# Binder side chains against a Bacteroides DUF4468 protein

An arginine on one of the target's strands stood out at this site: in the starting model, aromatic rings from the binder lay against it while glutamates paired with its charge. The target was a DUF4468 domain-containing protein from Bacteroides, possibly a single domain of it, and the binder was a 70-residue minibinder of two helices joined by a loop. All structures and outcomes here were computed, so each shift in rank reflects predicted binding and nothing was measured.

Target sequence: MASISNKIIVLCCCFVSTTFVWGQNGKHFVFPEYQEGQIVYKNKKVNKVELNYNKATEEMVYTGSDGKKMALHPIDQIDTIYFEKRSFIPSGNSFEEVLLSGKYPLYASYHCRLSIGAQNIGYGSSSTTAIDNISSLNTGGEMYQLKLPENYKVEPYTIYTIEINGKRERFRRIKEVIKIFPERKKEIMNFQKKNKLKNDNEGIIQLIQYISSL

Starting binder sequence: MTAQEYYEILIVLQGILDVLKNWLYDMFESGDFDEEEYEEVDAAYLAVLTLFRMIRAKYFVREEEEKAAQ

Structure prediction before any mutation:
Amino acid sequence: MASISNKIIVLCCCFVSTTFVWGQNGKHFVFPEYQEGQIVYKNKKVNKVELNYNKATEEMVYTGSDGKKMALHPIDQIDTIYFEKRSFIPSGNSFEEVLLSGKYPLYASYHCRLSIGAQNIGYGSSSTTAIDNISSLNTGGEMYQLKLPENYKVEPYTIYTIEINGKRERFRRIKEVIKIFPERKKEIMNFQKKNKLKNDNEGIIQLIQYISSL
Amino acid sequence: MTAQEYYEILIVLQGILDVLKNWLYDMFESGDFDEEEYEEVDAAYLAVLTLFRMIRAKYFVREEEEKAAQ
């Protein structure tokens, strides 16, 4: 009963994004709209700009002073980008969102598959080659924004990473967390069933927080 | 190189990125993927992505230069 919950673990406001609102930016963006973010550099300088994260190009995109959208590069000197409730850190050539801190740090890496429906293209036949349809992604100087043609299917997905004793483990689904914590199999299965956890940010966060409490 | 030539390169690189992304996705969806193979394909993806970003930067500069010359 002396369980003060590990509220300290949630230093970053981890917001389970709603997929119900598409906003002005398509499903290949993390946020439905560009919003103010605070870029904190390793030298402690701070820059506030409107930002969004493009899952297809795996880049932060900011609005420059001239109103143009620009990809944020280089990123090696960035420490953290803070939004009101969420934070992102550089990871490799892209960013990961910090979902949990504390005992088992948890990160989300956002990705996107783009698939193209059949199109009729000249010669009295149709071509379904991705290259023909992809060429429209770079039209009109909107390359950093990446406006997608109507016939594209956007399939976002998330790869999670948990850090255990300094070692990073990737997973997508709750059942893979069982492989990572085999000694907690019963607890994980019971918690998943009782709380009807889904394989999304909210479900994964709840599960890892639960495991951390054990 | 002209802006159009850079753009044509970007089209090819995007196609490669899409194939590599689908390869990574299919491996991970299988549930019992080989971590070493995944890391190898991921490294190839990142290398192509780096090249794509470099060419994209050159394209943007060249496009602006060509617009200014009109």
């Amino acid at each position: 009963m002396a369980s003060i919950s590990n509220k300290i673990i949630v230093l970053c406001c981890c917001f389970v994004s709603t997929t119900f609102v598409w906003g002005q930016n398509g499903k290949h963006f993390v946020f439905p709209e560009y919003q103010e973010g605070q870029i904190v550099y390793k030298n402690k300088k701070v820059n506030k700009v409107e930002l969004n994260y493009n899952k297809a190009t795996e880049e932060m995109v900011y609005t420059g002073s001239d109103g143009k959208k620009m990809a944020l590069h280089p990123i090696d000197q960035i420490d953290t980008i803070y939004f009101e409730k969420r934070s992102f850190i550089p990871s490799g050539n892209s960013f990961e969102e910090v979902l949990l801190s504390g005992k088992y740090p948890l990160y989300a890496s956002y990705h996107c598959r783009l698939s193209i429906g059949a199109q009729n293209i000249g010669y009295g036949s149709s071509s379904t080659t991705a290259i023909d349809n992809i060429s429209s992604l770079n039209t009109g100087g909107e390359m950093y924004q990446l406006k997608l043609p109507e016939n594209y299917k956007v399939e976002p997905y998330t790869i999670y990473t948990i850090e255990i004793n300094g070692k990073r483990e990737r997973f997508r689904r709750i059942k893979e967390v069982i492989k990572i914590f085999p000694e907690r199999k019963k607890e994980i299965m019971n918690f998943q069933k009782k709380n009807k956890l889904k394989n999304d940010n909210e479900g994964i966060i709840q599960l890892i927080q639960y495991i951390s409490s054990l | 190189m002209t802006a159009q030539e850079y753009y044509e390169i970007l089209i090819v690189l995007q196609g490669i990125l899409d194939v590599l992304k689908n390869w990574l996705y299919d491996m991970f969806e299988s549930g019992d993927f080989d971590e070493e193979e995944y890391e190898e394909v991921d490294a190839a993806y990142l290398a192509v992505l780096t090249l794509f970003r470099m060419i994209r930067a050159k394209y943007f500069v060249r496009e602006e230069e060509e617009k200014a010359a009109q």

That arginine was the target's R170. Each mutant was built on the baseline, meaning the best design up to that point, and compared with it.

## Along helix 1

The first mutation was L to Y at position 10, where the leucine had only grazed the target's N138. The mutant ranked worse and was set aside. The tyrosine rested against the target's M143, an added contact that did not explain the decline.

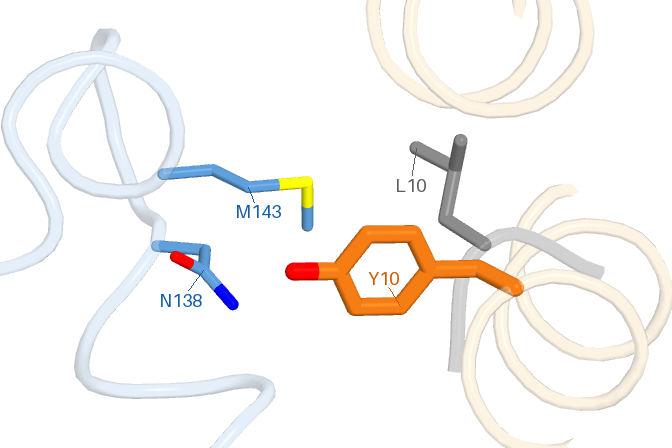
L to Y at position 10, with the old side chain in gray, the new one in orange and target residues N138 and M143 in blue. In every panel, a dashed line is a polar contact in that particular model; the description keeps to bonds found in a majority of the models.

F to Q at position 28 replaced a ring that lay against the target's I159, R170, F171 and R172. This mutant ranked better and became the baseline. The glutamine touched only I159, while the binder's Y25 gained a hydrogen bond to R172 and its F60 met the target's G140. The ring may have been too bulky or rigid for the helix to settle well.

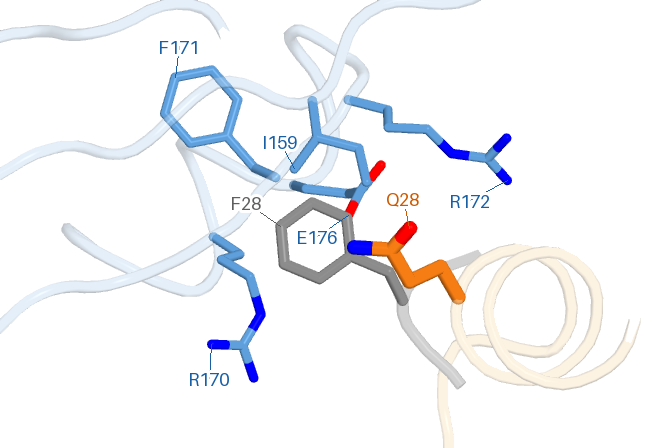
F to Q at position 28, with target residues I159, R170, F171, R172 and E176.

I to R at position 11 changed a side chain that sat against I131 in a target helix. The result ranked far worse, and the binder could not be placed reliably. A long, charged residue probably suited this hydrophobic contact poorly.

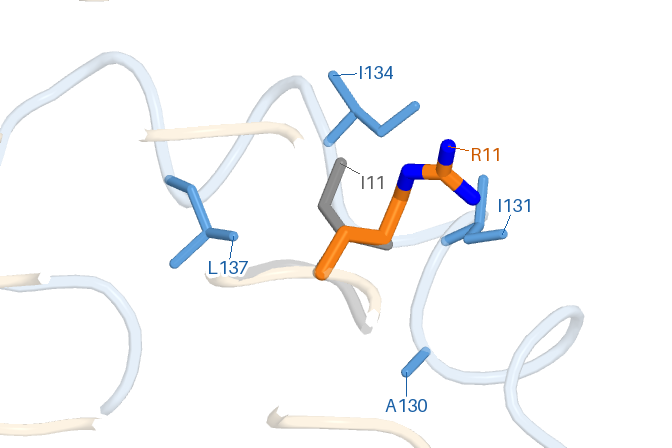
I to R at position 11, overlaid on the earlier design's pose, with target residues A130, I131, I134 and L137.

## The middle of helix 2

Y to R at position 45 removed a tyrosine that leaned on the target's E58 and hydrogen-bonded to it. The ranking was essentially unchanged, so Y45 stayed. The arginine formed a salt bridge with E58, but the binder lost a backbone hydrogen bond from L46 to the target's N93 and the contact of F60 with G140. Gain and losses may have cancelled.

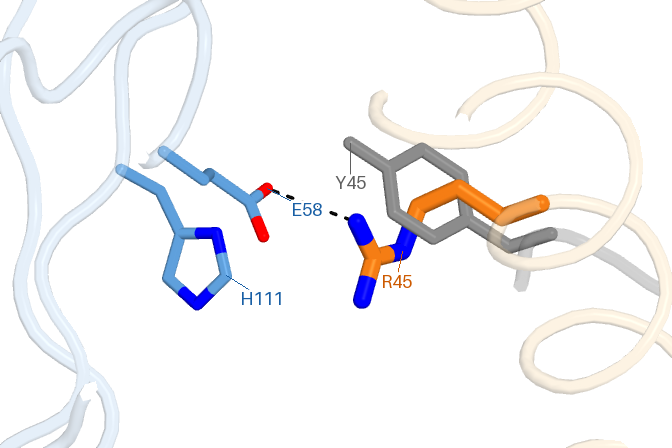
Y to R at position 45, with target residues E58 and H111.

T to F at position 50 replaced a threonine that hydrogen-bonded to N93 in a target loop. This mutant ranked far worse, leaving no dependable model of the complex. Phenylalanine lacks the hydroxyl, and its much larger side chain may have crowded the loop.

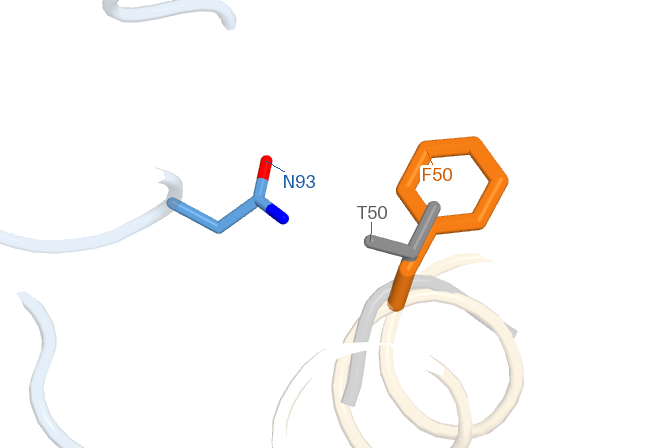
T to F at position 50, with target residue N93.

## The polar side chains of helix 1

Q to D at position 14 altered a glutamine that had touched the target's I134 in the starting design but had no consistent partner in the baseline. The mutant ranked far worse. The aspartate made only faint contact with I134, which explained little. A charge beside a hydrophobic surface, or aspartate's low preference for helices, could have been responsible.

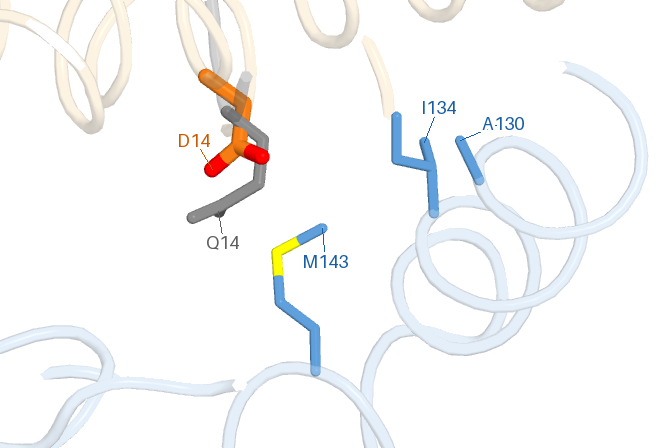
Q to D at position 14, with target residues A130, I134 and M143.

Y to E at position 25 took away a ring that rested on the target's R113, Y157 and R172, along with a hydrogen bond to R172. It ranked far worse, and the binder's position became uncertain. Although glutamate can pair with arginine, the broad aromatic surface seemed to matter more here than a complementary charge.

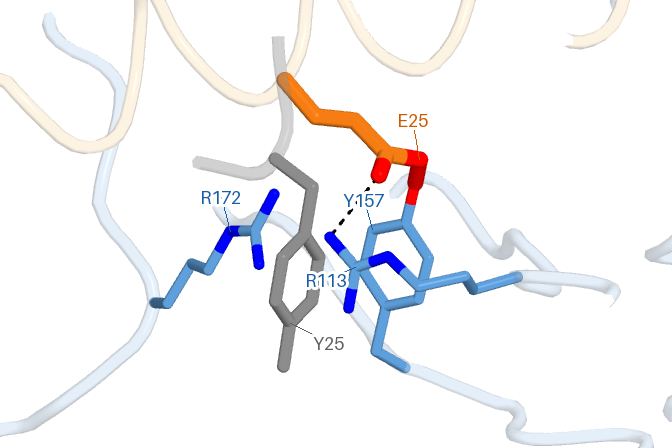
Y to E at position 25, with target residues R113, Y157 and R172.

N to Q at position 22 lengthened a side chain that hydrogen-bonded to the target's R113. This mutant also ranked far worse, with no trustworthy placement on the target. Both residues carry an amide, so the extra methylene may have pushed that group out of position.

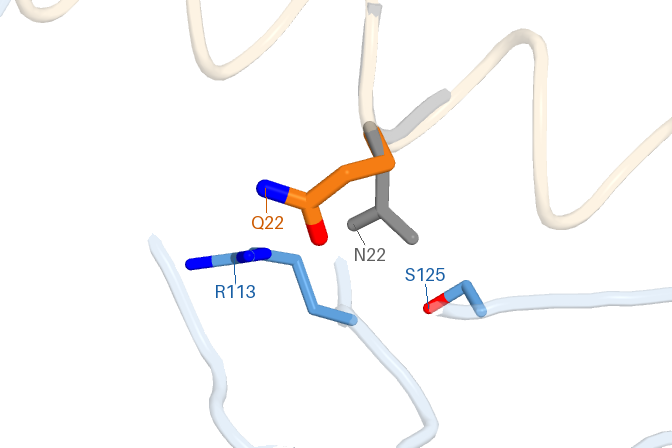
N to Q at position 22, overlaid on the earlier design's pose, with target residues R113 and S125.

## Salt bridges on both helices

One mutant combined E to L at position 29 with R to W at position 53. The binder's E29 had formed salt bridges with the target's R172 and R173. Its R53 had paired with the target's E59, lain against E59 and H73, and hydrogen-bonded to the backbone of T57, E58 and N93. The pair ranked far worse and gave no reliable complex. Replacing these polar networks with hydrophobic side chains was the likely cause, though neither mutation could be blamed individually.

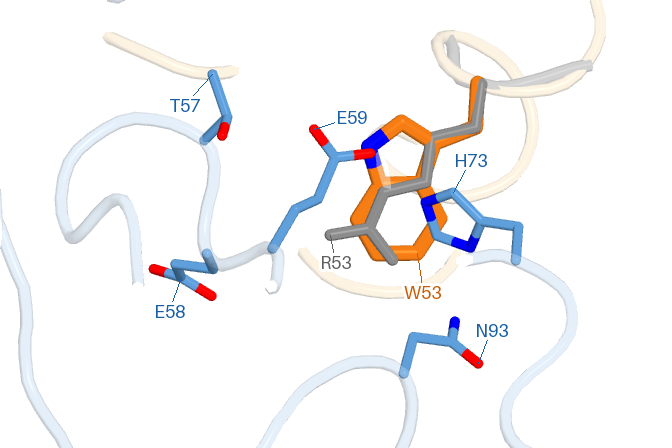
R to W at position 53, overlaid on the earlier design's pose, with target residues T57, E58, E59, H73 and N93.

Y to M at position 7 came together with K to H at position 21. The tyrosine had touched the target's N138 and hydrogen-bonded to the backbone of S135, while the lysine had made a salt bridge with the target's E58 and a hydrogen bond to H111. Against the baseline, this ranked far worse, and its binding mode was unresolved. Histidine, shorter and mostly neutral, probably could not stand in for lysine, but losing the tyrosine may have mattered as well.

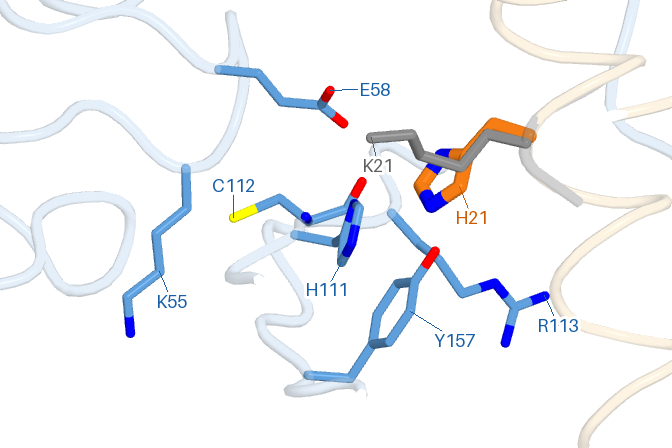
K to H at position 21, overlaid on the earlier design's pose, with target residues including E58, H111, R113 and Y157.

## The binder's loop and its flanks

F to Y at position 33 added a hydroxyl to a loop residue that had no persistent contact with the target. The mutant ranked better, and Y33 was carried forward alongside Q28. The tyrosine just reached the target's R170, and the binder shifted, losing the hydrogen bond from Y25 to R172 and the contact of F60 with G140. The hydroxyl may have given R170 a polar partner, although so light a contact left the cause uncertain.

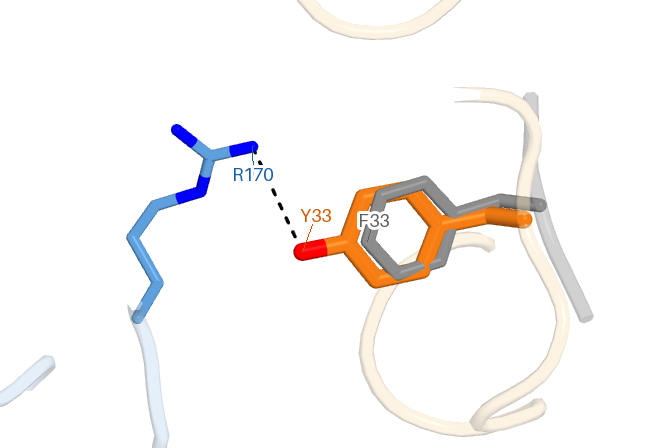
F to Y at position 33, with target residue R170.

Q to L at position 28 changed the glutamine, which in this baseline lay against the target's R172. Leucine ranked better and was kept. It touched both I159 and R172 on the target, while a backbone hydrogen bond between the binder's Y25 and R172 disappeared. The succession of phenylalanine, glutamine and leucine suggested that this position favored a medium-sized side chain, preferably a nonpolar one.

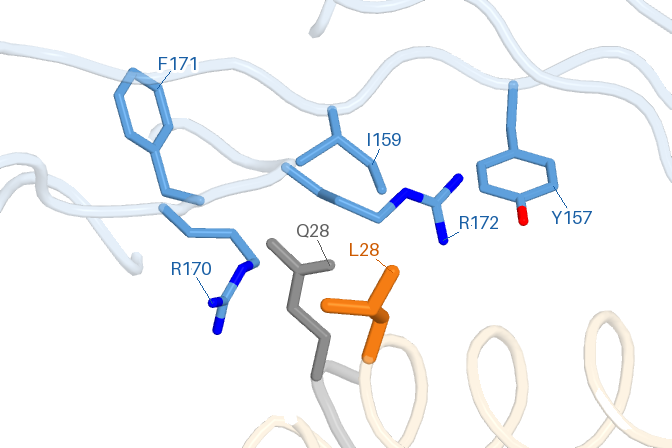
Q to L at position 28, with target residues Y157, I159, R170, F171 and R172.

Y to E at position 25 was then paired with E to D at position 39. The tyrosine now rested on the target's R113 and Y157 and hydrogen-bonded to E155, and the binder's E39 formed a salt bridge with R170. The combination ranked far worse. In a shifted pose, E25 paired with R113 and touched Y157, and D39 still reached R170. However, the binder's K21 and Y33 lost their hydrogen bonds to H111 and R170, and its E35 approached the like-charged E169 of the target. Given its earlier result alone, the mutation at position 25 could have accounted for the fall, while the effect of D39 remained unknown.

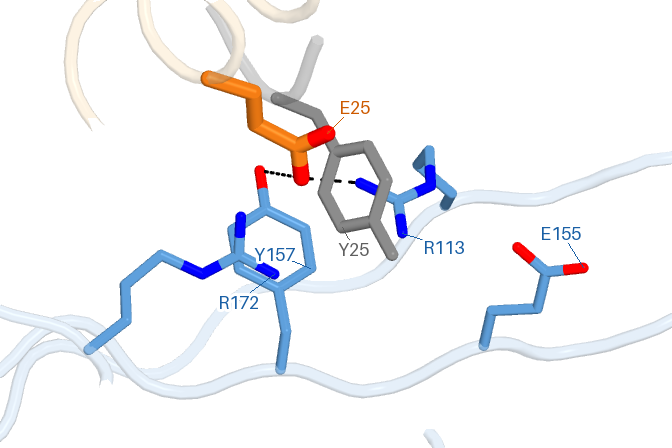
Y to E at position 25, with target residues R113, E155, Y157 and R172.

## The helix ends and the target's acidic patch

E to L at position 63, near the end of helix 2, replaced a glutamate with no regular partner on the target. The mutant ranked about level with the baseline and was not adopted. The leucine brushed the target's N138, and the binder moved so that its Y7 met I134. These peripheral contacts apparently added little.

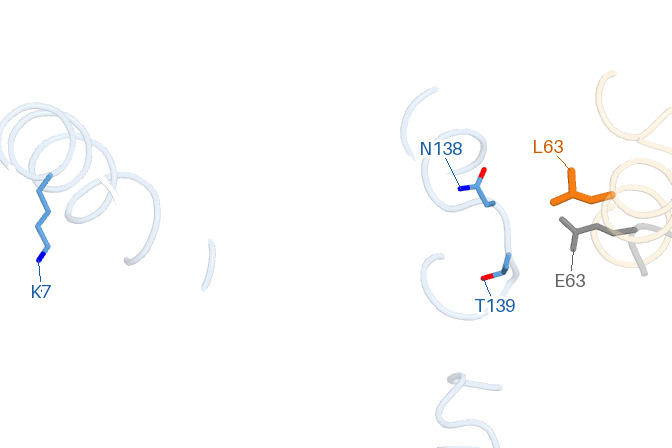
E to L at position 63, with target residues K7, N138 and T139.

E to W at position 29 was combined with L to R at position 49. The glutamate had formed salt bridges with the target's R172 and R173, and the leucine had scarcely reached the target's E58. This mutant ranked better and became the baseline. W29 lay against the target's Y157 and R172, with a backbone hydrogen bond to R172, while R49 paired with E58 and hydrogen-bonded to the backbone of G92. The binder's L28 no longer rested on R172, and its T50 lost the hydrogen bond to N93. The new aromatic surface, the new charge pair or both may have outweighed the losses, but neither mutation was tested alone.

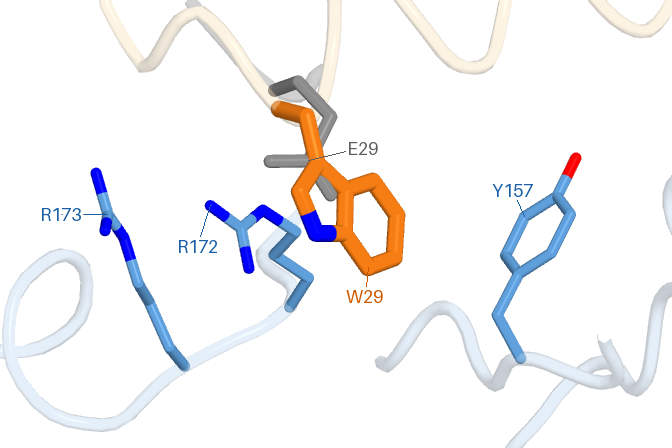
E to W at position 29, with target residues Y157, R172 and R173.

## The interface as a whole

That mutant was the best design overall, differing from the start by L28, W29, Y33 and R49. It ranked far better than the starting design in predicted binding, and its interface was modelled with confidence.

Final binder sequence: MTAQEYYEILIVLQGILDVLKNWLYDMLWSGDYDEEEYEEVDAAYLAVRTLFRMIRAKYFVREEEEKAAQ

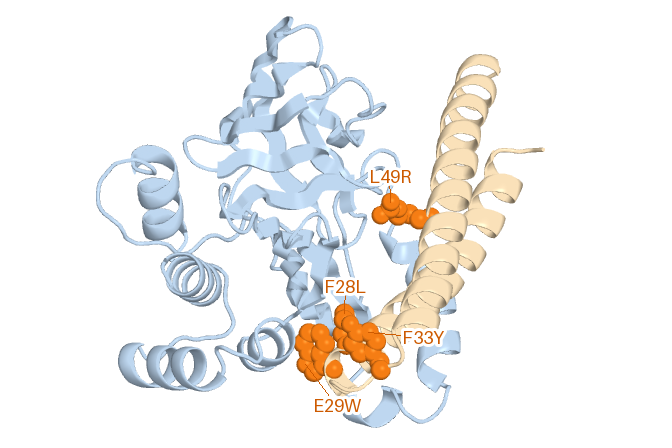
The final complex, with the target in pale blue, the binder in pale orange and the side chains that differ from the start as orange spheres.

On helix 1, the predictions favored a hydrophobic residue at position 11 against the target's I131 and I134, asparagine at 22 for R113, an aromatic ring at 25 over R113 and Y157, and a medium-sized nonpolar residue at 28 against I159. In the best design, the target's E58 and E59 were met by positive side chains at binder positions 21, 49, 53 and 56, while R170 was surrounded by tyrosines at 33 and 38 and glutamates at 35 and 39. Most of those charge pairs were never tested singly, and tryptophan at 29 and arginine at 49 were supported only together.

The predictions disfavored arginine at position 11, aspartate at 14, glutamate at 25, a longer amide at 22, and aromatic bulk at 10, 28 or 50. They also went against the double mutants that removed K21 or R53. Overall they favored a close fit of size and chemistry at each position, since an extra contact or salt bridge did not by itself ensure a better rank.